Nanobody design against a cyanobacterial DUF3148 protein

Target, a DUF3148 domain-containing protein from Cyanobacteriota (possibly one domain of it): MTTGPIPDETPSNLEEQLLLEQAKAGVAIEIQGTPLKPLRCSPRLVENYGGEPGDWVKMSSTNSLILDGAAVQVHWYRNRKTGQDLEFKFKREYPKAAPRNQ

Starting nanobody (VHH): EVQLVESGGGLVQTGDSLRLSCAASGSTSGINLSAWFRQAPGKQRELVARVSSDGSTRYADFAKVRFTISRDTAKQTVYLQMSSLRPEDTAVYYCAVLNPRGVYWGQGTQVTVSS

A model of the two together, with the target as the first chain:
């Protein structure tokens, strides 16, 4: 298992670049992680970046965009004490194919 | 649907200043990010600066000192103030906005900086 720092995902087009800029501009919400219920990945985050397990939260952009048929949001981790934001990733959800009734 | 019209480009000399404007019309409610990009011949389009609806800004390294992005919310217009222009700033400058429905681009305005 790779335990080193994970770089931000590189946007593959200008629209993803803009979505990433929106996320970095603070149009975001916390979706997981508290001091009483730390992220399952918090040991890795602490080892690579420091802080305490309860400092790390999972963030999401507040909007999703339909890009090339997928609903796309940005997820990342924030240290709520330092304000550091890391490991930005695009979460892509493709529509499921219609059920086959044949 | 959002339409964007850039203006203010032109031919200038090294050291000059220009102010670019990007007027948004149509369904402008919900715009939460506005940005300027530029594209020089044979190169990829690159971010110059962006501003969010709460006023926060970010600049590319080449723009941090010489360019300023701003918004006039009443006019639905985004500006790029460019100073100390250099020949390498020669490019088509594009405005872009982001809302929940998608990304919208203008047609671009040419900036040419002669030595």
């Amino acid at each position: 298992m790779t335990t080193g720092p994970i770089p931000d995902e590189t946007p593959s087009n200008l629209e993803e670049q803009l979505l990433l800029e929106q996320a970095k501009a603070g149009v975001a919400i916390e979706i997981q992680g508290t001091p009483l219920k730390p992220l399952r990945c918090s040991p890795r985050l602490v080892e690579n970046y420091g802080g305490e397990p309860g400092d790390w939260v999972k963030m999401s952009s507040t909007n999703s965009l339909i890009l090339d048929g997928a609903a796309v949001q940005v997820h990342w981790y924030r240290n709520r004490k330092t304000g550091q934001d890391l490991e930005f990733k695009f979460k892509r959800e493709y529509p499921k194919a219609a059920p086959r009734n044949q | 649907e959002v339409q964007l019209v850039e203006s203010g480009g032109g031919l200038v000399q090294t050291g000059d200043s220009l102010r670019l404007s990007c007027a948004a019309s149509g369904s402008t409610s919900g715009i939460n990010l506005s940005a300027w990009f530029r594209q020089a011949p044979g190169k990829q389009r690159e971010l110059v600066a962006r501003v969010s609806s709460d006023g926060s800004t970010r600049y590319a390294d080449f723009a941090k000192v010489r360019f300023t992005i701003s918004r006039d919310t009443a006019k639905q217009t985004v500006y790029l103030q460019m100073s100390s222009l250099r020949p390498e700033d020669t490019a088509v400058y594009y405005c872009a906005v982001l809302n929940p429905r998608g990304v919208y681009w203008g047609q671009g305005t040419q900036v040419t900086v002669s030595s």

The site centres on a helical stretch of the target, from Leu14 to Ala25, together with loop residues Val27 and Thr62 to Ser64 and strand residues Leu65 and Ile66. Numbering is sequential along each chain and follows no antibody scheme. All structures and binding outcomes here come from computation, not from experiment.

In the starting design, the binder's framework residues Phe37, Arg45 and Trp105 cover target Leu14, with Phe37 and Trp105 also reaching Leu18. Binder Arg50 and Arg58 in CDR2 form salt bridges to target Glu21, which binder Leu33 and Leu47 also touch. Asn32 in CDR1 hydrogen-bonds to target Gln22, while Leu98 and Val103 in CDR3 add nonpolar contacts. Each candidate is one binder mutation made on the baseline, meaning the best design up to that point.

Candidate 1. Per the model, Ser52Asp probably impairs recognition of the target. Ser52 in CDR2 only grazes target Ala25, and with aspartate there the complex cannot be modelled reliably. A negative charge may be unwelcome beside a nonpolar alanine, one helical turn from the acidic Glu21. The starting design remains the baseline.

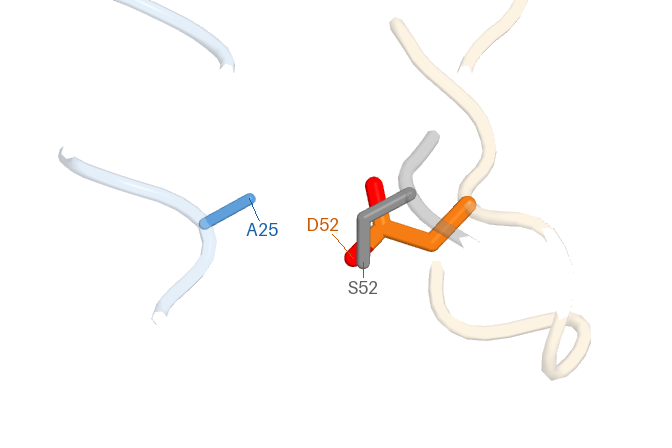
Ser52Asp near target Ala25, with the old side chain in gray, the new one in orange and target residues in blue. In every panel, a dashed line is a polar contact in that particular model; the text counts only contacts that most of the models share.

Candidate 2. Incorporating Asn99Gly is predicted to boost affinity. Asn99 in CDR3 has no consistent partner, whereas the Gly99 backbone hydrogen-bonds to target Asn63. Binder Asn32 gains a hydrogen bond to the same residue. Glycine permits backbone angles that other residues disfavor, which may let the loop settle against the target. This becomes the baseline.

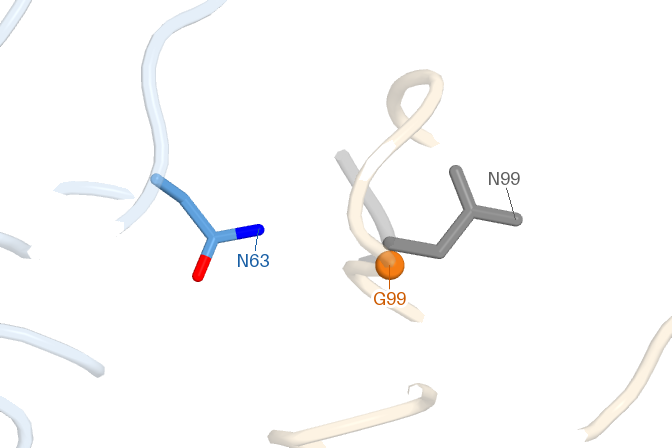
Asn99Gly with target Asn63.

Candidate 3. Consider Val103Leu, which tends to worsen modelled binding sharply. Val103 in CDR3 rests against target Glu15, Leu18 and Leu65, but the leucine variant yields no trustworthy complex. Both side chains are hydrophobic, so the likely problem is shape, with the longer leucine overfilling a space that suits valine. Val103 stays.

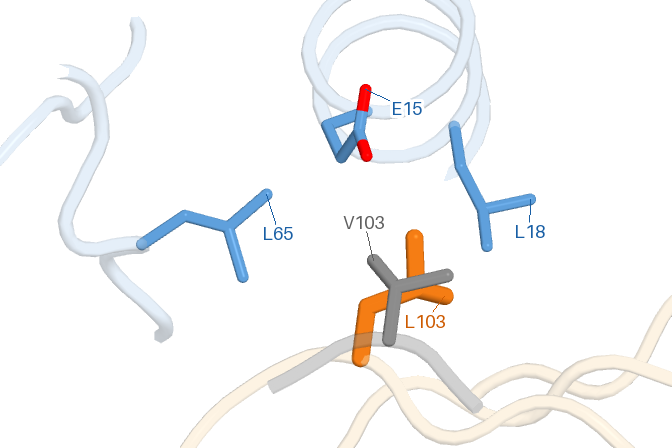
Val103Leu with target Glu15, Leu18 and Leu65.

Candidate 4. Per the model, Asn32Gln probably impairs recognition severely. In this baseline, Asn32 in CDR1 hydrogen-bonds to target Asn63. Glutamine carries the same amide one carbon farther out, and the model finds no dependable placement for the binder. The extra length may fit poorly here, though there are no new contacts to confirm that. The mutation is dropped.

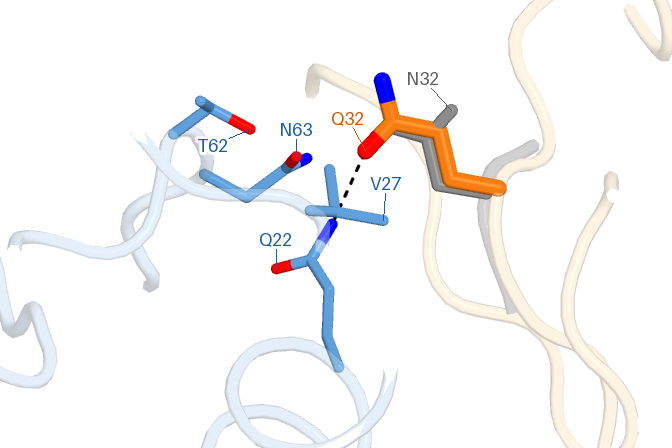
Asn32Gln with target Gln22, Val27, Thr62 and Asn63.

Candidate 5. Incorporating Leu33His is expected to reduce affinity greatly. Leu33 in CDR1 lies against target Glu21 and Gln22, whose side chains offer nonpolar stems beneath their polar tips. With histidine, the docking becomes uncertain. A rigid, polar ring is plausibly a poor substitute for a branched aliphatic group on this face of the helix. The baseline keeps Leu33.

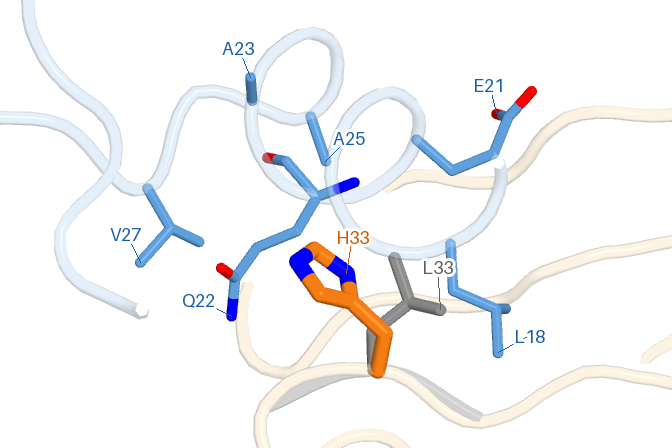
Leu33His, overlaid on the baseline pose, with target Leu18, Glu21, Gln22, Ala25 and Val27.

Candidate 6. Consider Asp54Gly, which tends to improve predicted binding. Asp54 in CDR2 brushes target Ala25, and Gly54 makes no lasting contact at all. The gains appear elsewhere, as binder Leu33 reaches target Leu18 and binder Ser56 settles against Ala25. Removing a charge or loosening the CDR2 turn may allow a closer approach to the helix. Gly54 joins Gly99 in the baseline.

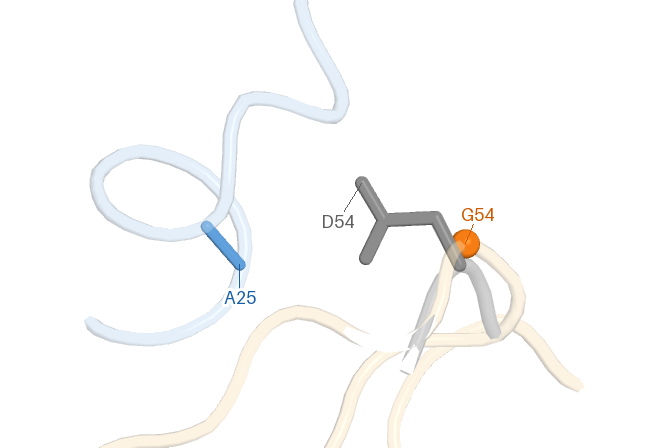
Asp54Gly near target Ala25.

Candidate 7. Per the model, Arg50Tyr probably weakens recognition by a wide margin. Arg50 in CDR2 lies along target Glu21 and Ala25 and forms a salt bridge with Glu21. The tyrosine variant has no well-defined bound position. It both removes the charge and puts a bulky ring in place of a flexible chain, and this candidate alone cannot separate those effects. Arg50 is retained.

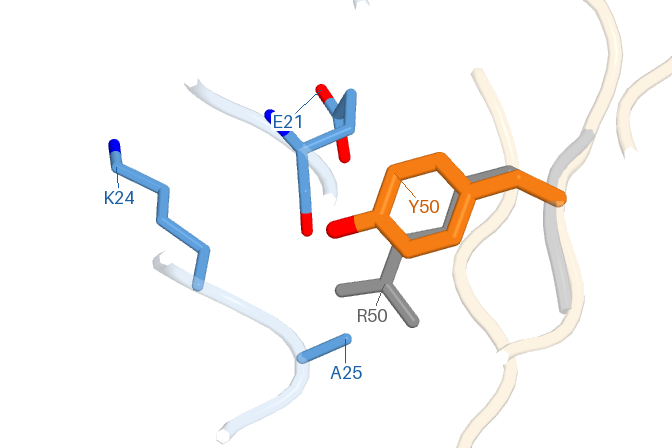
Arg50Tyr, overlaid on the baseline pose, with target Glu21, Lys24 and Ala25.

Candidate 8. Incorporating Leu33Tyr is predicted to reduce affinity steeply. Leu33 now nestles among target Leu18, Glu21 and Gln22, and tyrosine leaves the model unsure how the proteins meet. Together with the histidine result, this suggests that a ring is hard to accommodate so close to the helix. The baseline is unchanged.

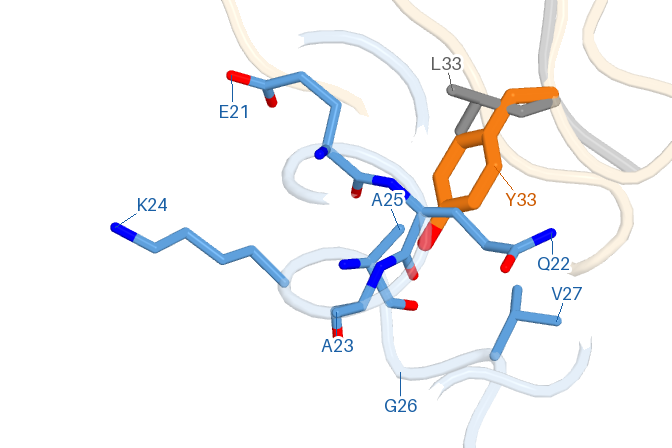
Leu33Tyr, overlaid on the baseline pose, with target Glu21 through Val27.

Candidate 9. Consider Val103Trp, which tends to make computed binding much worse. Valine contacts target Glu15 and Leu18, while tryptophan keeps only Leu18 and the binder moves to a different position. Binder Asn32 loses its hydrogen bonds to Gln22 and Asn63 and its contact with Val27, and binder Arg58 ends up near the similarly charged target Lys24. New contacts from binder Leu33 to Ala25 and binder Gln44 to the Ser12 backbone do not compensate. Position 103 again seems short of room, and valine stays.

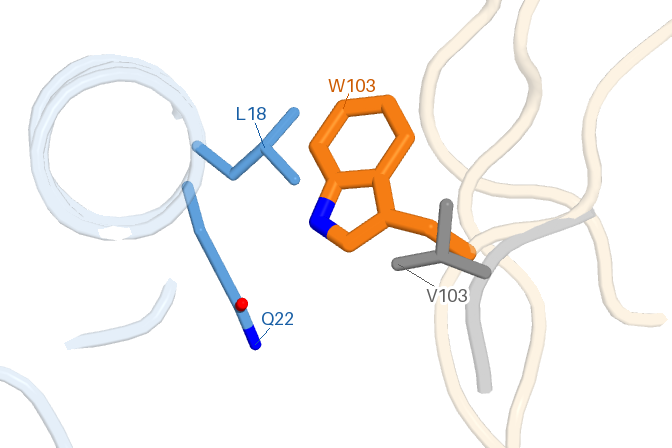
Val103Trp, with the earlier binder overlaid on the new pose, beside target Leu18 and Gln22.

Candidate 10. Per the model, Asn32Gln, now on the baseline containing Gly54, probably impairs recognition. Glutamine preserves the hydrogen bonds to target Gln22 and Asn63 but trades contact with Val27 for contact with Gln22. Binder Leu33 loses Gln22, and binder Ser56 loses Ala25. The longer side chain apparently keeps its polar partners at the expense of the fit around it. Asn32 is kept.

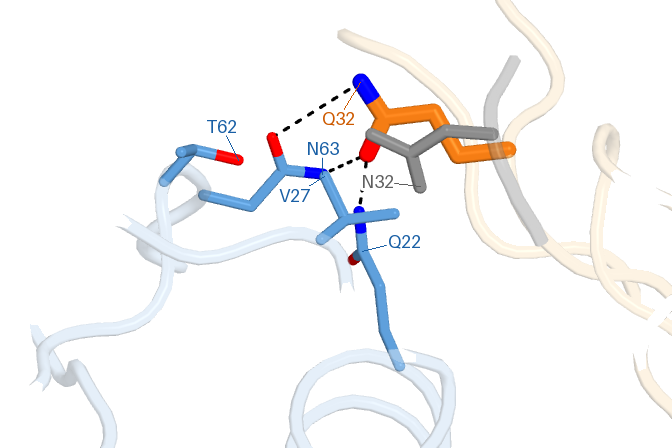
Asn32Gln with target Gln22, Val27, Thr62 and Asn63.

Candidate 11. Incorporating Arg50Pro is not expected to alter affinity appreciably. Proline still touches target Glu21 but gives up the salt bridge and the Ala25 contact. Binder Leu47 picks up target Gln17, binder Arg58 sits near the positive Lys24, and Asn32 loses its bond to Asn63. The Arg50 salt bridge thus looks dispensable, which points to bulk as the likelier trouble with tyrosine. With no gain, Arg50 remains.

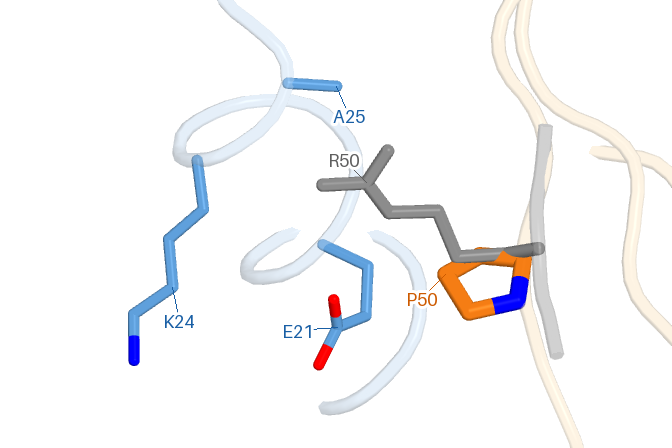
Arg50Pro with target Glu21, Lys24 and Ala25.

Candidate 12. Consider Gly102Arg, which tends to improve modelled binding. This CDR3 position only skims target Leu65, before and after. Its neighbor Arg101, however, gains a main-chain hydrogen bond with the backbone of target Ile66, while binder Asn32 loses its bond to Asn63 and Ser56 its contact with Ala25. Replacing glycine may steady the loop in a shape that pairs with the target strand, and no contact points to a role for the new charge. Arg102 enters the baseline.

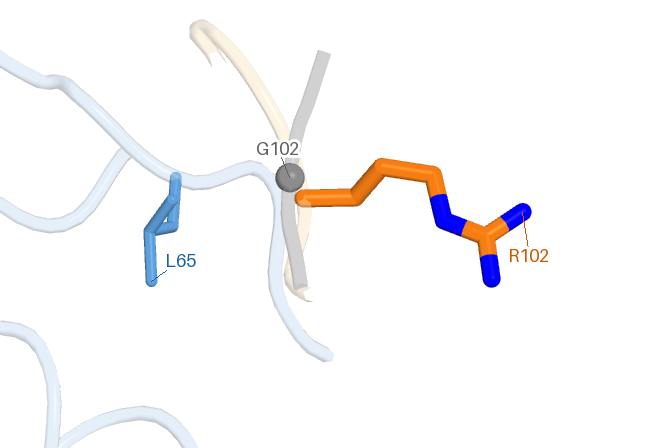
Gly102Arg near target Leu65.

Candidate 13. Per the model, Leu33Tyr on this updated baseline probably damages recognition badly. Tyrosine leaves target Leu18 and Glu21, hydrogen-bonds to the Gln22 backbone and lies against Gln22, Ala25 and Val27. Hydrogen bonds also appear from binder Pro100 to the Ser64 backbone and from binder Trp105 to Glu15. Yet binder Phe37 loses Leu18, Arg50 loses Ala25 and Leu98 loses Leu19. The added polar contacts seem not to repay the lost nonpolar packing, and the mutation is discarded.

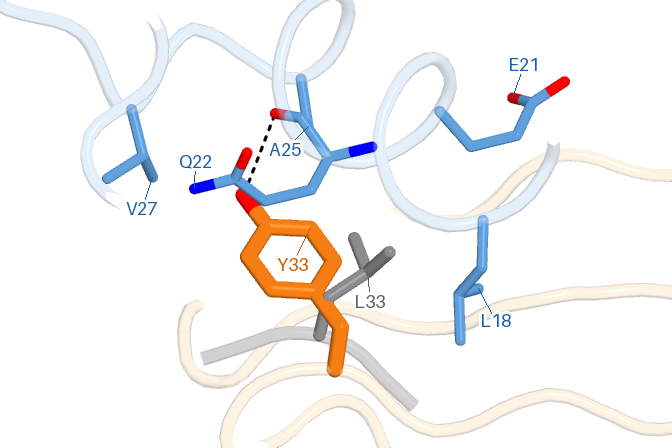
Leu33Tyr with target Leu18, Glu21, Gln22, Ala25 and Val27.

Candidate 14. Incorporating Leu33Phe is predicted to reduce affinity, though less than tyrosine. Phenylalanine keeps the leucine's contacts with target Leu18, Glu21 and Gln22 and adds Ala25. Even so, binder Phe37, Arg50 and Leu98 lose the same partners as with tyrosine. The ring probably props the helix away from the rest of the binder, even without a hydroxyl. Leu33 stays.

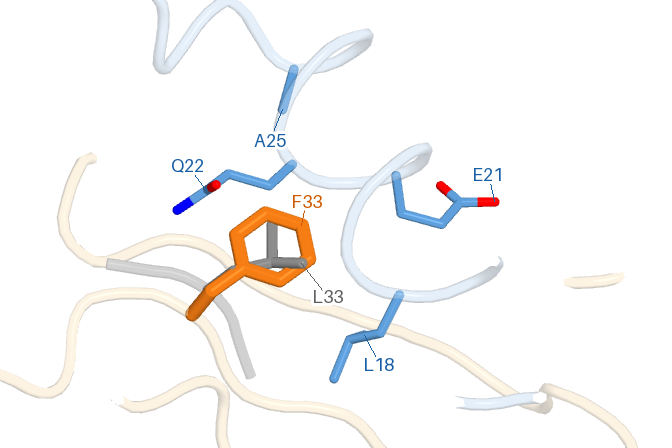
Leu33Phe with target Leu18, Glu21, Gln22 and Ala25.

Candidate 15. Consider Ser52Ala, which tends to leave predicted binding alone. Serine and alanine both make only glancing contact with target Ala25 and Val27. The hydroxyl appears to contribute little, so the earlier aspartate result more likely reflects added charge or size. The baseline keeps serine.

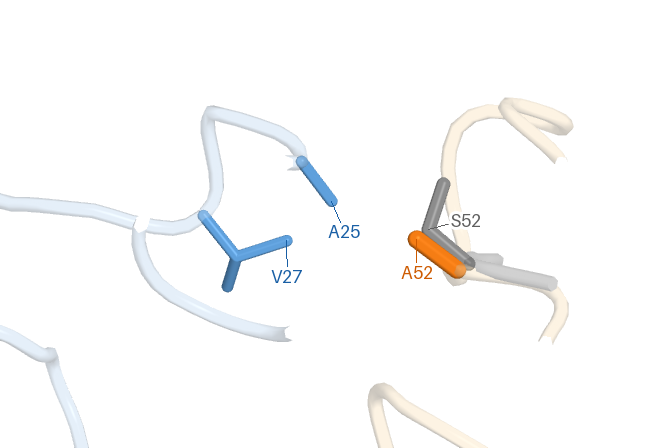
Ser52Ala near target Ala25 and Val27.

Candidate 16. Per the model, Arg50Glu probably impairs recognition drastically. Glutamate still touches target Glu21, but the salt bridge gives way to two negative charges side by side, and the Ala25 contact disappears. A new hydrogen bond from binder Trp105 to target Glu15 does not offset this. Since neutral proline is tolerated, repulsion is a likelier cause than loss of the salt bridge. The mutation is not adopted.

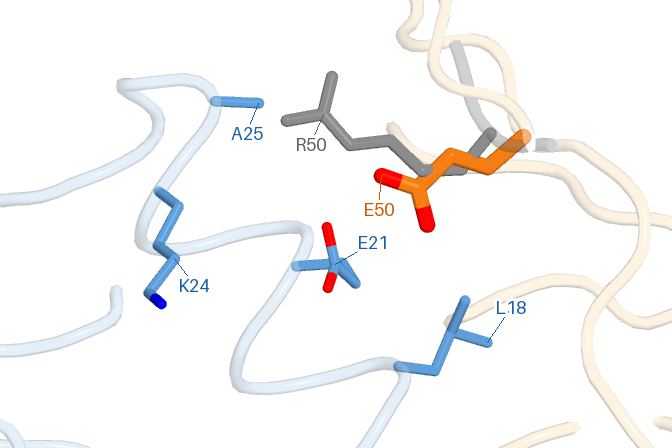
Arg50Glu with target Leu18, Glu21, Lys24 and Ala25.

Candidate 17. Incorporating Leu98Gly is expected to cut affinity heavily. Leu98 in CDR3 spans target Leu19, Gln22, Asn63 and Leu65, whereas glycine offers only a backbone hydrogen bond to Gln22. Binder Arg101 loses its pairing with Ile66, and Arg58 comes near target Lys24, although Phe37 gains Gln17 and Pro100 bonds to the Ser64 backbone. The leucine likely fills the space between the target's helix and strand and holds CDR3 in place. It is retained.

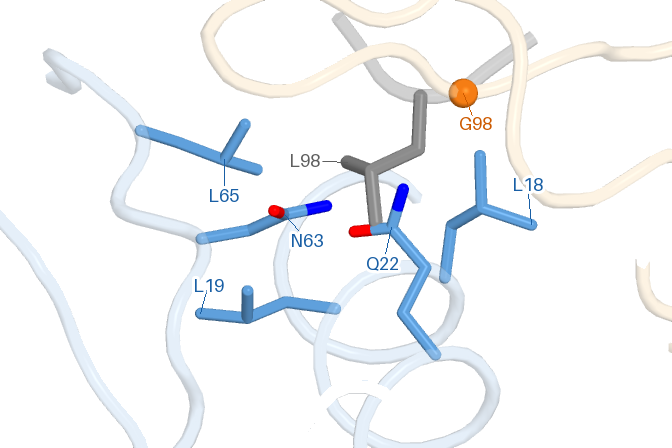
Leu98Gly with target Leu18, Leu19, Gln22, Asn63 and Leu65.

Candidate 18. Consider Ser56Thr, which tends to leave computed binding about where it is. Either residue at this CDR2 position makes only marginal contact with target Ala25. The extra methyl group presumably finds little to bury at the rim of the interface. Ser56 remains.

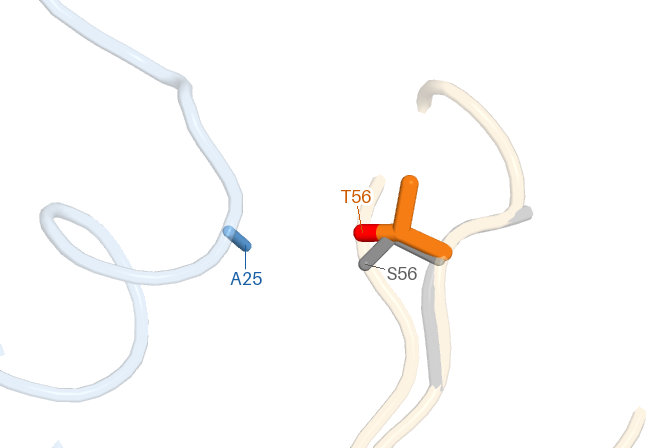
Ser56Thr near target Ala25.

Candidate 19. Per the model, Arg101Phe probably leaves recognition of the target intact. Phenylalanine at this CDR3 position loses the arginine's packing against target Ile66 but keeps the hydrogen bond between the two backbones. That suggests the main chain matters more here than the side chain. The baseline keeps Arg101.

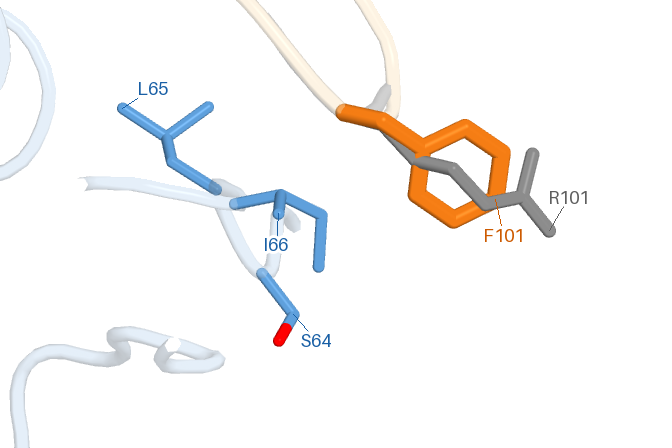
Arg101Phe with target Ser64, Leu65 and Ile66.

The best design overall is candidate 12, which carries Asp54Gly, Asn99Gly and Gly102Arg. It is predicted to bind far better than the starting nanobody, and its interface is modelled with confidence.

Final sequence: EVQLVESGGGLVQTGDSLRLSCAASGSTSGINLSAWFRQAPGKQRELVARVSSGGSTRYADFAKVRFTISRDTAKQTVYLQMSSLRPEDTAVYYCAVLGPRRVYWGQGTQVTVSS

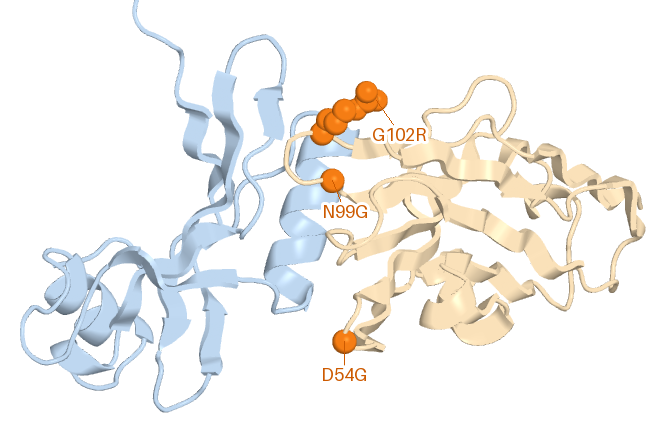
The final complex, with the target in pale blue, the binder in pale orange and side chains that differ from the start as orange spheres.

The predictions favor a binder that fits the target helix closely with aliphatic side chains of moderate size. Leucine at binder position 33 covers target Leu18, Glu21 and Gln22, leucine at 98 bridges Leu19 and Leu65, and valine at 103 meets Glu15 and Leu18. Rings at 33, larger residues at 103 and removal of the side chain at 98 are all disfavored. Framework Phe37, Arg45 and Trp105 cover target Leu14 and Leu47 touches Glu21, although none of these is varied.

Around target Glu21, the modelled interface uses salt bridges from binder Arg50 and Arg58. Position 50 also accepts proline, but glutamate and tyrosine are best avoided. Position 32 prefers asparagine to the longer glutamine. Near target Ala25, the predictions favor small, uncharged CDR2 residues over aspartate: serine or alanine at 52, glycine at 54, and serine or threonine at 56.

At the target's loop and strand, the predictions favor backbone hydrogen bonds, from binder Gly99 to Asn63 and from position 101 to Ile66. Arginine and phenylalanine both serve at 101, and arginine is preferred to glycine at 102, probably for the shape it gives CDR3.